A nanobody against a Bacillota helix-turn-helix regulator

A glutamine projects from a helix of the target, a helix-turn-helix transcriptional regulator from Bacillota, into a cluster of hydrogen-bonding groups on a nanobody. Its amide can both donate and accept hydrogen bonds, which makes it a natural meeting point. All structures and binding effects described here are computed, not measured in a laboratory.

Target sequence: MTIKKAISQRILQLCQENNITINKLSTISGITQSTLNDIVYGKSKNPTIKTIYYICFGLKIDMKDFFDSEFFQDITDND

Starting nanobody: EVQLLESGGGEVQPGGSLRLSCAASGFTLSDYIMSWYRQAPGKQREWVSTITSDGGTIYAESVKGRFTISRDNAKNTLYLQMSSLRAEDTAVYYCAKRDQNSDSDDVDLGYYWGQGTLVTVKP

This is the structural model for those sequences.
Amino acid sequence: MTIKKAISQRILQLCQENNITINKLSTISGITQSTLNDIVYGKSKNPTIKTIYYICFGLKIDMKDFFDSEFFQDITDND
Amino acid sequence: EVQLLESGGGEVQPGGSLRLSCAASGFTLSDYIMSWYRQAPGKQREWVSTITSDGGTIYAESVKGRFTISRDNAKNTLYLQMSSLRAEDTAVYYCAKRDQNSDSDDVDLGYYWGQGTLVTVKP
């Protein structure tokens, strides 16, 4: 899958595992709900490292844990 | 009006299989992120699986390798194929559509839910 799709699916997975909405993630990460929706529905460009950092901060996980997923094991760079 | 109607639940022996269906009306199912949740008696509602609008699939660790989420876009229907069923899979299973317009922090209020279908795995 593309890196964009892998990031989108990982954010969704983490939210659903933690039983939180995108609105809650927006609150705890400081990223707008509009930005998070664009990422989750695959409408935005690849999110910045800073964006991923804030998501991880809000979720109380390390950035290495964010990328510790099978979603990132077979990445193609096709926009 | 968004409507979700689950079916296919029933009683099954351990190790058995069931296929759940969720007929959707009032929206095009393939345009949205769709999920299965379940709730056992006395427990919180638990996420099971998700299919994204582009067809990506995501599973809770407890069901990974045993359950398969899919959809039939022509029938506007979401499916959950369950195999290797265990007693701990006994629950009411719900089809859920994320409400993108909700500003709720609560999953129960931030999704549209079906009425559920009961799956009982006999001891």
């Amino acid at each position: 899958m593309t890196i964009k799709k892998a990031i989108s699916q990982r954010i969704l997975q983490l939210c659903q595992e933690n039983n939180i909405t995108i609105n809650k993630l927006s609150t705890i990460s400081g990223i707008t709900q509009s930005t998070l929706n664009d990422i989750v529905y695959g409408k935005s460009k690849n999110p910045t490292i800073k964006t991923i950092y804030y998501i991880c901060f809000g979720l109380k996980i390390d950035m290495k844990d964010f990328f510790d997923s099978e979603f990132f094991q077979d990445i193609t760079d096709n926009d | 009006e968004v409507q979700l109607l689950e079916s296919g639940g029933g009683e099954v022996q351990p190790g058995g299989s069931l296929r759940l269906s969720c007929a959707a009306s009032g929206f095009t199912l393939s345009d949205y992120i769709m999920s299965w949740y379940r709730q056992a008696p006395g427990k919180q509602r638990e996420w099971v699986s998700t299919i994204t609008s582009d067809g990506g699939t995501i599973y809770a660790e407890s069901v990974k390798g045993r359950f398969t989420i899919s959809r039939d876009n022509a029938k506007n229907t979401l499916y959950l194929q369950m195999s290797s069923l265990r007693a701990e899979d006994t629950a009411v299973y719900y089809c859920a559509k994320r409400d993108q317009n909700s500003d709720s922090d609560d999953v129960d209020l931030g999704y549209y839910w079906g009425q559920g279908t009961l799956v009982t795995v006999k001891p």

Residues are numbered sequentially along each chain, without an antibody numbering scheme. The glutamine is target Gln16, and its starting partners are binder Ser35, Trp47 and Thr50. Beside it, target Leu12, Val40, Tyr41 and Phe71 offer nonpolar surface to the binder's CDR1 and CDR2 loops, while CDR3 runs along target Asn19 to Lys24. Each round alters the template, meaning the best design so far.

1. Binder Asp103→Tyr and Leu109→Asp are made together in CDR3. Asp103 has a backbone hydrogen bond with target Asn23, and Leu109 has no lasting contact. The variant is predicted to bind more strongly than the starting design and becomes the template. Tyr103 keeps the backbone bond, Asp109 finds no steady partner, and binder Tyr111 gains a hydrogen bond to target Gln16. The loop may settle more favorably, but neither change can be credited alone.

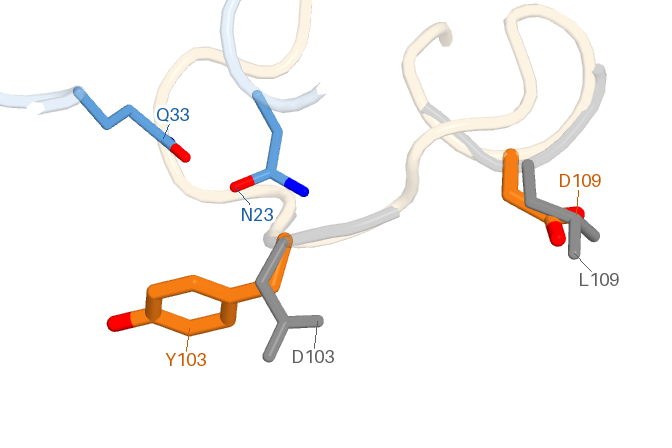
Asp103→Tyr and Leu109→Asp with target Asn23 and Gln33, showing old side chains in gray, new ones in orange and target residues in blue. In every panel, a dashed line is a polar contact in that particular model; the discussion ignores those that don't recur across predictions.

2. Ser102→His replaces a CDR3 serine that shares a backbone hydrogen bond with target Gln33. After this change, the target is expected to be bound far worse than by the template. The backbone bond survives, and binder Arg98 even gains a hydrogen bond to target Tyr41, so the contacts do not explain the loss. The loop may accommodate a ring poorly here.

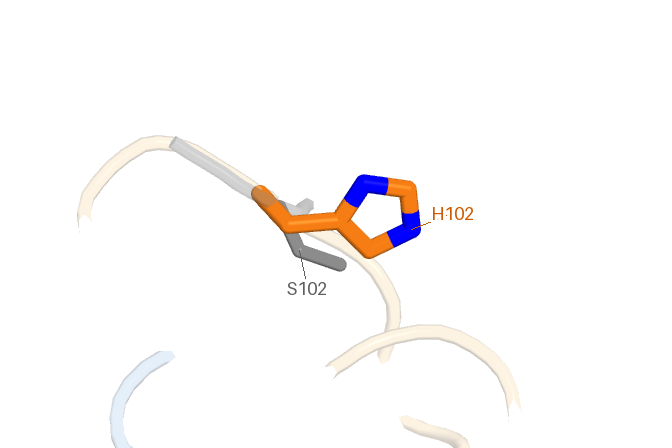
Ser102→His, with no target residue near enough to be drawn.

3. Ser53→Gly and Ile58→Thr both fall in CDR2. Ser53 only grazes target Tyr41, whereas Ile58 rests against target Gln9, Leu12, Gln13 and Phe71. The variant's affinity is estimated to be far lower than the template's. No reliable bound arrangement emerges. Threonine plausibly covers the nonpolar patch less well, and glycine may loosen the loop, but this round cannot separate the effects.

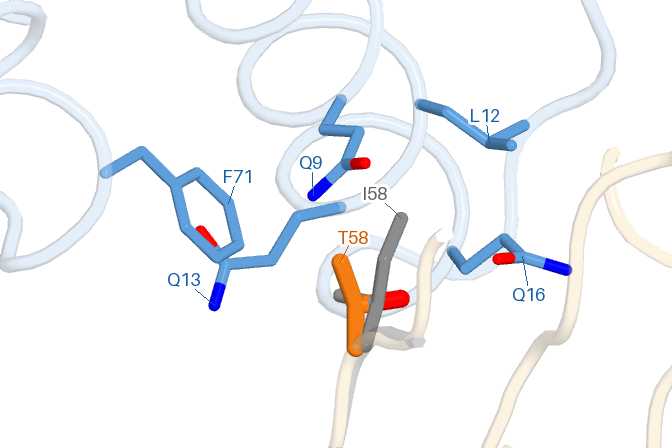
Ile58→Thr laid onto the template's pose, with target Gln9, Leu12, Gln13, Gln16 and Phe71.

4. Ser102→Asp is paired with Tyr111→Phe in CDR3. The serine has its backbone bond with target Gln33, and the tyrosine hydrogen-bonds to target Gln16. The pair is expected to weaken binding. Asp102 keeps its bond and binder Asp105 gains a main-chain bond with target Thr21, but Phe111, lacking a hydroxyl, gives up Gln16 and merely brushes Thr21. That loss, the new charge at 102, or both could be responsible.

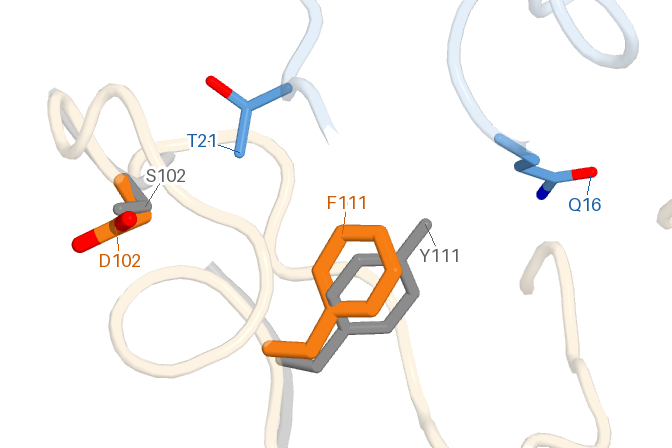
Ser102→Asp and Tyr111→Phe with target Gln16 and Thr21.

5. Gly56→Gln in CDR2 accompanies Ser102→Gln in CDR3. The glycine lightly touches target Lys5 and Gln9, and the serine has its backbone bond with target Gln33. In the prediction, this variant associates far less readily than the template. It cannot be placed on the target with confidence, so contacts offer no explanation. Both changes add bulk where the loops may need small residues.

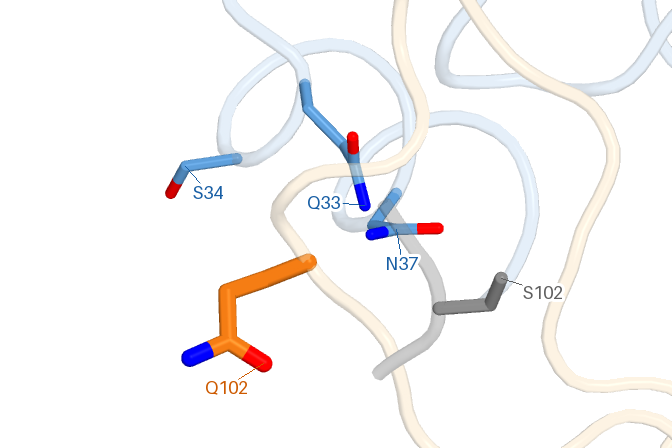
Ser102→Gln laid onto the template's pose, with target Gln33, Ser34 and Asn37.

6. Ser104→Val alters a CDR3 residue joined to target Thr21 by a backbone hydrogen bond. The computed effect on binding is unfavorable. Val104 retains the bond and binder Asp105 adds a backbone bond to the same threonine, but binder Tyr111 loses its bond to target Gln16. Valine branches close to the main chain and may shift the loop enough to disturb that more distant contact.

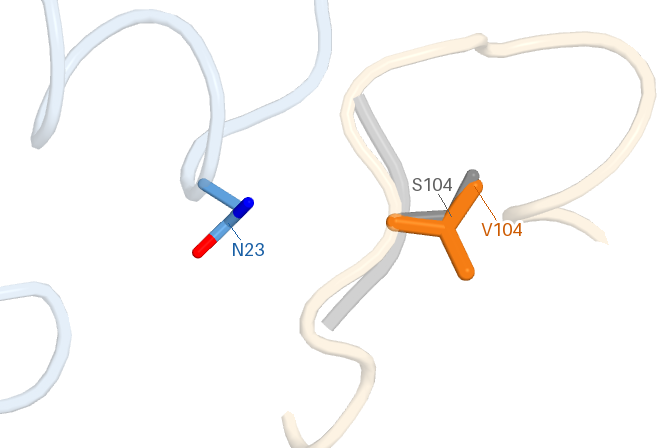
Ser104→Val with target Asn23.

7. Thr50→Pro in CDR2 comes with Asp106→Glu in CDR3. Thr50 both lies against and hydrogen-bonds to target Gln16, while Asp106 scarcely reaches target Thr21. The variant is modelled as binding much less strongly than the template, and no dependable pose is found. Proline is the likelier cause, since it lacks both the hydroxyl and the backbone NH of threonine, although it is not tested alone.

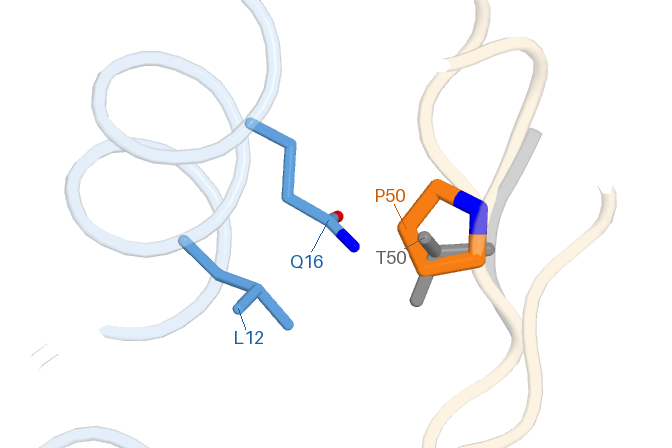
Thr50→Pro laid onto the template's pose, with target Leu12 and Gln16.

8. Thr50→Ser and Tyr111→Asn each replace a hydrogen-bonding partner of target Gln16. With these changes, the target is predicted to be bound worse than by the template. Ser50 keeps the bond but not the packing, and Asn111 makes no stable contact. Binder Tyr37 gains a bond to Gln16 as binder Trp47 loses its own, and binder Ile58 slips off target Gln9. The smaller side chains probably enclose the glutamine less snugly, though their separate shares are unknown.

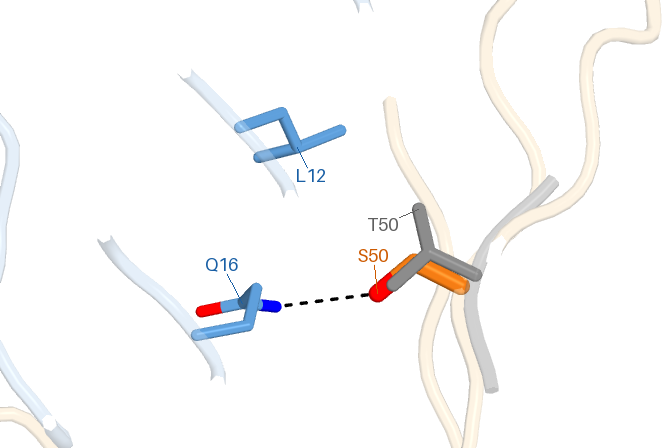
Thr50→Ser with target Leu12 and Gln16.

9. Arg98→Met changes a CDR3 residue that leans on target Ile22 and hydrogen-bonds to target Asn37. The estimated affinity is far higher than the template's, and the variant takes its place. Met98 gives up the hydrogen bond and makes only light contact with target Leu12, Ile22 and Tyr41, so added packing hardly accounts for the gain. More likely, a flexible neutral chain avoids the cost of stripping water from a charge in largely nonpolar surroundings.

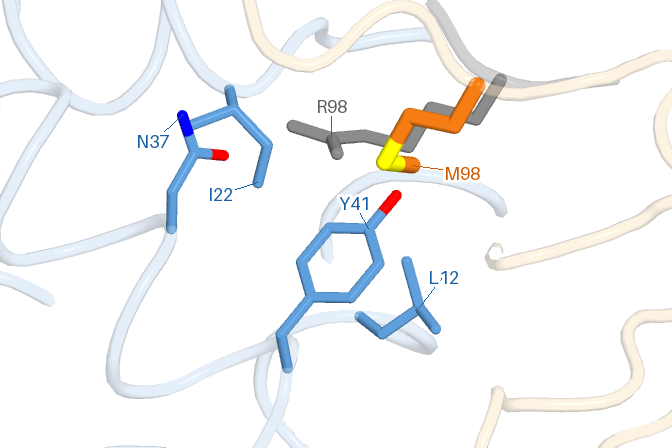
Arg98→Met with target Leu12, Ile22, Asn37 and Tyr41.

10. Tyr32→Ser removes a CDR1 ring that only skims target Tyr41. The change is expected to improve binding and is carried forward. Ser32 touches Tyr41 just as lightly, but neighboring binder Ile33 regains its packing against target Val40, while binder Gln100 loses a hydrogen bond to Tyr41. The benefit may be indirect, with the smaller residue letting Ile33 seat better.

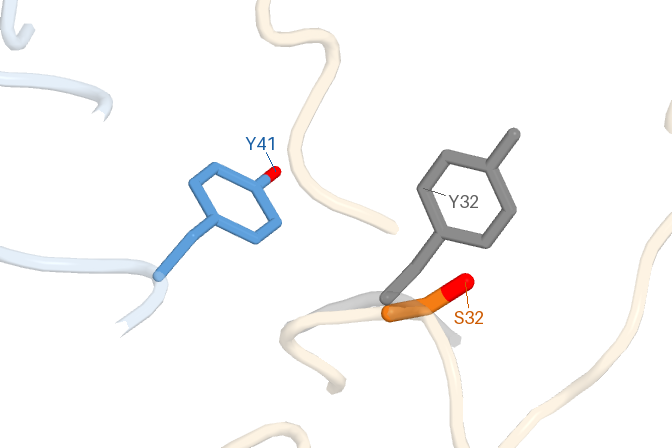
Tyr32→Ser with target Tyr41.

11. Ile58→Thr is now made alone, at the CDR2 position covering target Gln9, Leu12, Gln13 and Phe71. The variant is predicted to associate far less readily than the template. Thr58 holds on only to Phe71, and binder Ile33 loses target Val40. A shorter, polar side chain apparently cannot cover this patch, which could also account for much of the result in round 3.

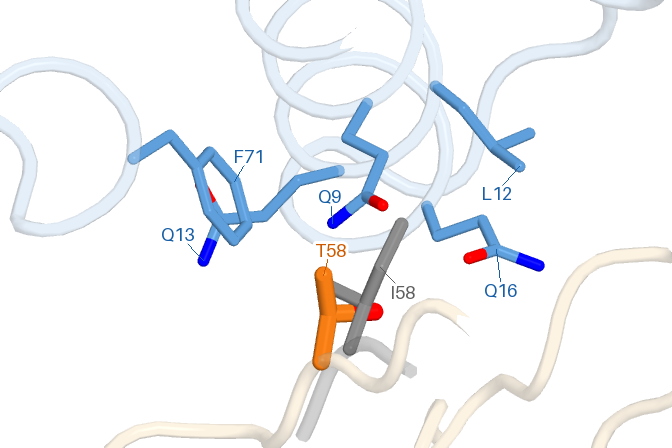
Ile58→Thr with target Gln9, Leu12, Gln13, Gln16 and Phe71.

12. Asp106→Asn neutralizes a CDR3 residue in marginal contact with target Thr21. The computed effect on binding is roughly null, and the template stays. Asn106 has the same faint contact, suggesting that the charge here contributes little.

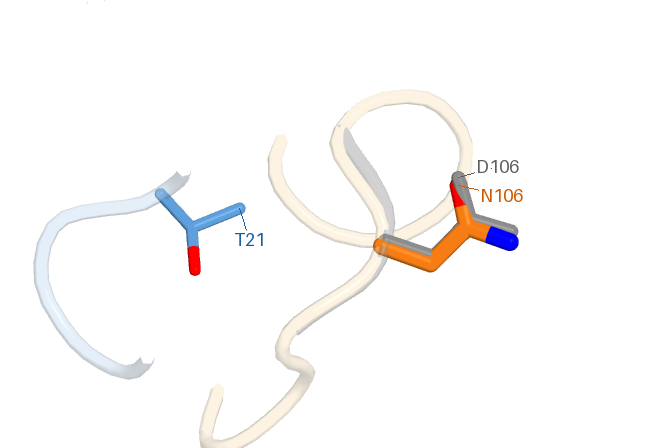
Asp106→Asn with target Thr21.

13. Gly56→Tyr puts a ring on the CDR2 glycine that brushes target Lys5 and Gln9. The variant is predicted to bind less strongly than the template. Tyr56 lies against target Met1, Lys5 and Gln9, but binder Ile33 comes away from target Val40. New contact at the rim may displace the central packing, or the turn may need glycine's backbone freedom. Either reading fits round 5.

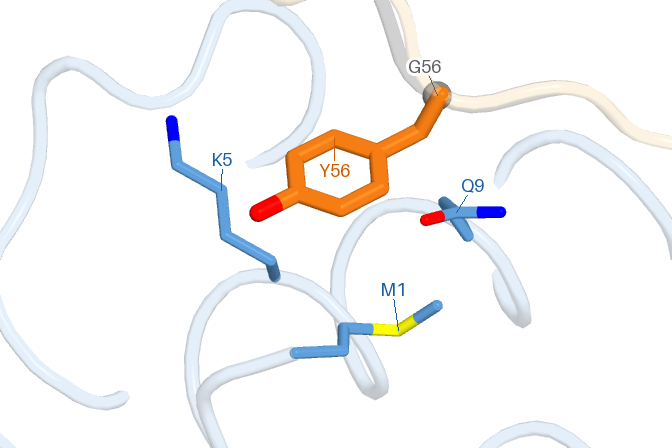
Gly56→Tyr with target Met1, Lys5 and Gln9.

14. Ile33→Phe in CDR1 is combined with Ser53→Gln in CDR2. Ile33 sits against target Leu12, Val40 and Tyr41, and Ser53 grazes that tyrosine. The target is expected to be bound far worse than by the template. Both new residues keep their predecessors' partners, but the surroundings shift. Binder Thr52 bonds to target Lys5 as binder Asp54 stops packing there, and binder Met98 moves from target Ile22 to Leu12. Binder Tyr103 leaves target Gln33, and binder Asp105 gains a main-chain bond with target Thr21. Extra bulk from either change may disturb the overall fit.

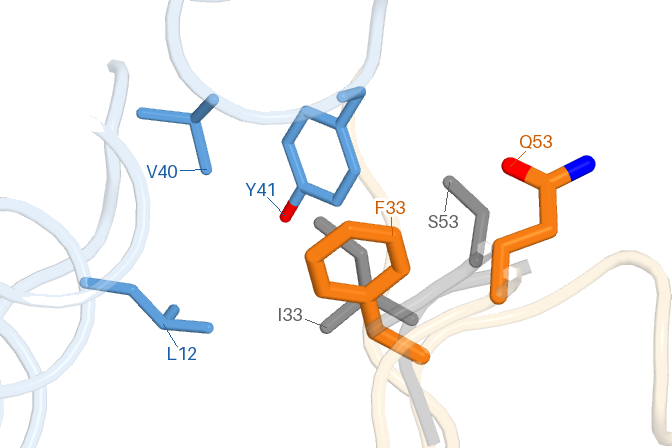
Ile33→Phe and Ser53→Gln with target Leu12, Val40 and Tyr41.

15. Ser102→Tyr returns to the CDR3 serine with the backbone bond to target Gln33. Affinity is estimated to be lower than the template's. Tyr102 preserves that bond and reaches target Thr21, but binder Tyr103 loses its backbone bond to target Asn23. Every larger residue tried at 102, alone or paired, accompanies a predicted loss, which suggests that the loop's shape favors a small one.

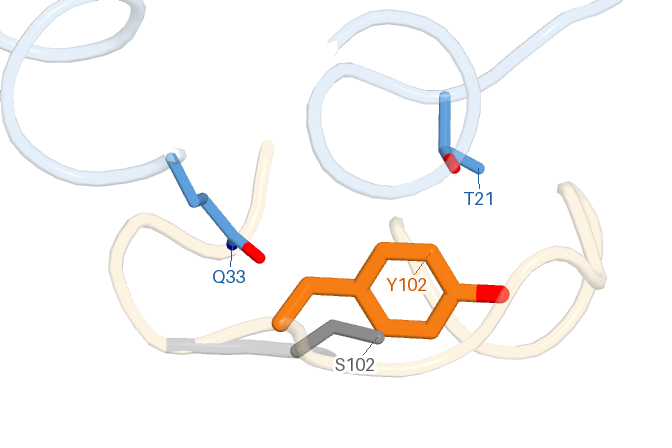
Ser102→Tyr with target Thr21 and Gln33.

16. Asp54→Glu lengthens a CDR2 side chain that rests on target Lys5 and forms a salt bridge with it. The change is expected to leave binding about as it is, and is not kept. Glu54 has only glancing contact with target Lys4, Lys5, Tyr41 and Gly42. The salt bridge may be worth little in competition with water, or a looser attraction to the lysines may replace it.

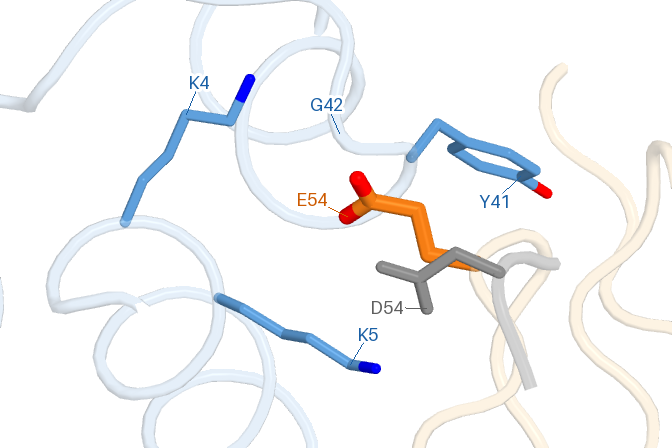
Asp54→Glu with target Lys4, Lys5, Tyr41 and Gly42.

17. Asp105→Ser trims a CDR3 residue that hydrogen-bonds to target Asn23 and lies against target Lys24. The modelled variant associates about as readily as the template, which is retained. Ser105 still meets Lys24, but the bonds to Asn23 from both this position and binder Tyr103 disappear. These bonds seem dispensable, so the loss of the Tyr103 bond is unlikely to explain round 15 by itself.

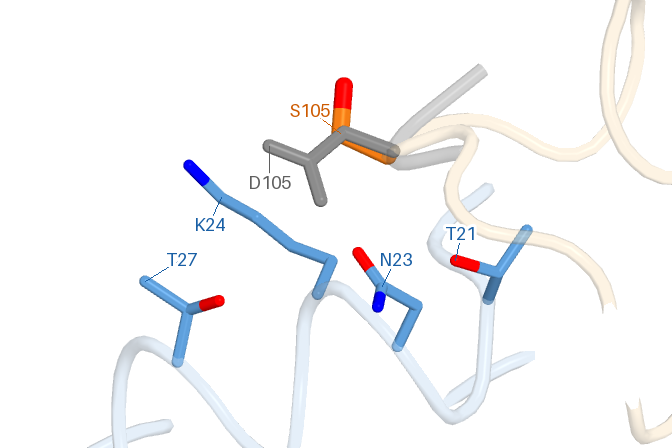
Asp105→Ser with target Thr21, Asn23, Lys24 and Thr27.

18. Asp106→Ser shortens the CDR3 residue that just reaches target Thr21. The predicted effect on binding is essentially neutral, and the template stands. Ser106 skims target Asn19 and Thr21. Binder Asp105 trades its bond to target Asn23 for backbone bonding with Thr21 and a salt bridge with target Lys24, while binder Asp54 and Tyr103 lose their packing on target Lys5 and Gln33, respectively. The gains and losses appear to cancel.

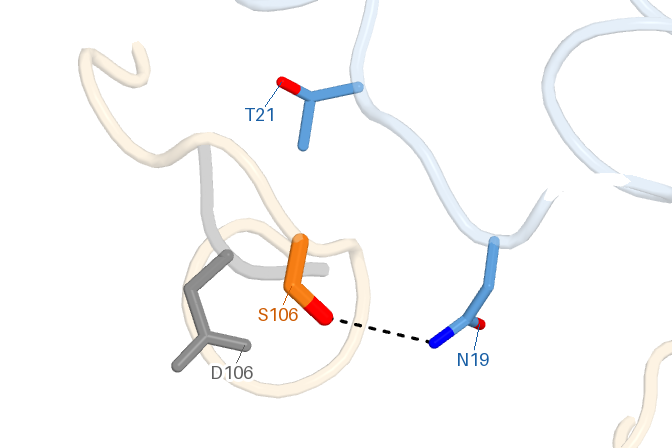
Asp106→Ser with target Asn19 and Thr21.

The best design is the template established in round 10. It carries Tyr32→Ser, Arg98→Met, Asp103→Tyr and Leu109→Asp, has a confidently modelled interface, and is predicted to bind far better than the starting nanobody.

Final sequence: EVQLLESGGGEVQPGGSLRLSCAASGFTLSDSIMSWYRQAPGKQREWVSTITSDGGTIYAESVKGRFTISRDNAKNTLYLQMSSLRAEDTAVYYCAKMDQNSYSDDVDDGYYWGQGTLVTVKP

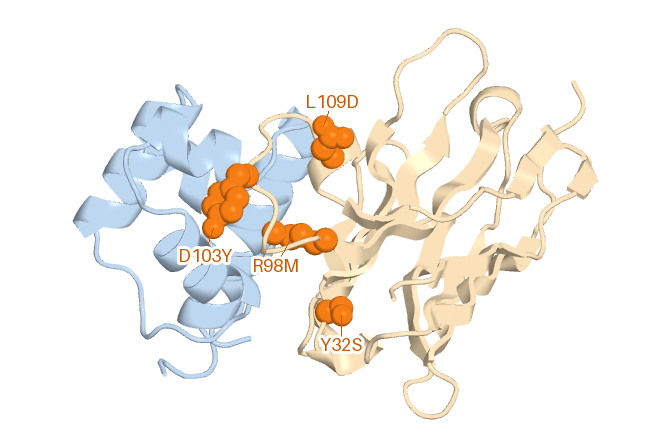
The whole final complex, with the target in pale blue, the binder in pale orange and the side chains that differ from the start as orange spheres.

The predictions favor a binder that covers the target's nonpolar surface with well-fitted aliphatic side chains. Binder Ile58 lies over target Leu12 and Phe71, binder Ile33 over target Leu12, Val40 and Tyr41, and binder Met98 against target Ile22 and Tyr41 in the final model. The evidence is clearest at 58, where threonine costs much, and at 98, where methionine far outperforms arginine despite surrendering a hydrogen bond. Around target Gln16, the predictions favor keeping binder Ser35, Trp47, Thr50 and Tyr111 as hydrogen-bonding partners, although the first two are never varied and the others only in pairs.

CDR3 adds backbone hydrogen bonds with target Thr21, Asn23, Gln33 and Asn37, and binder Val107 packs along the target loop from Asn19 to Thr21. Small binder residues are favored around these contacts and in the other loops: serine at 32, 102 and 104, and glycine at 56. Binder positions 54, 105 and 106 tolerate the polar replacements tried. The things to avoid are arginine at 98, a short polar residue at 58, added bulk at 56, 102 or 104 and, on paired evidence only, proline at 50 or larger residues at 33 and 53.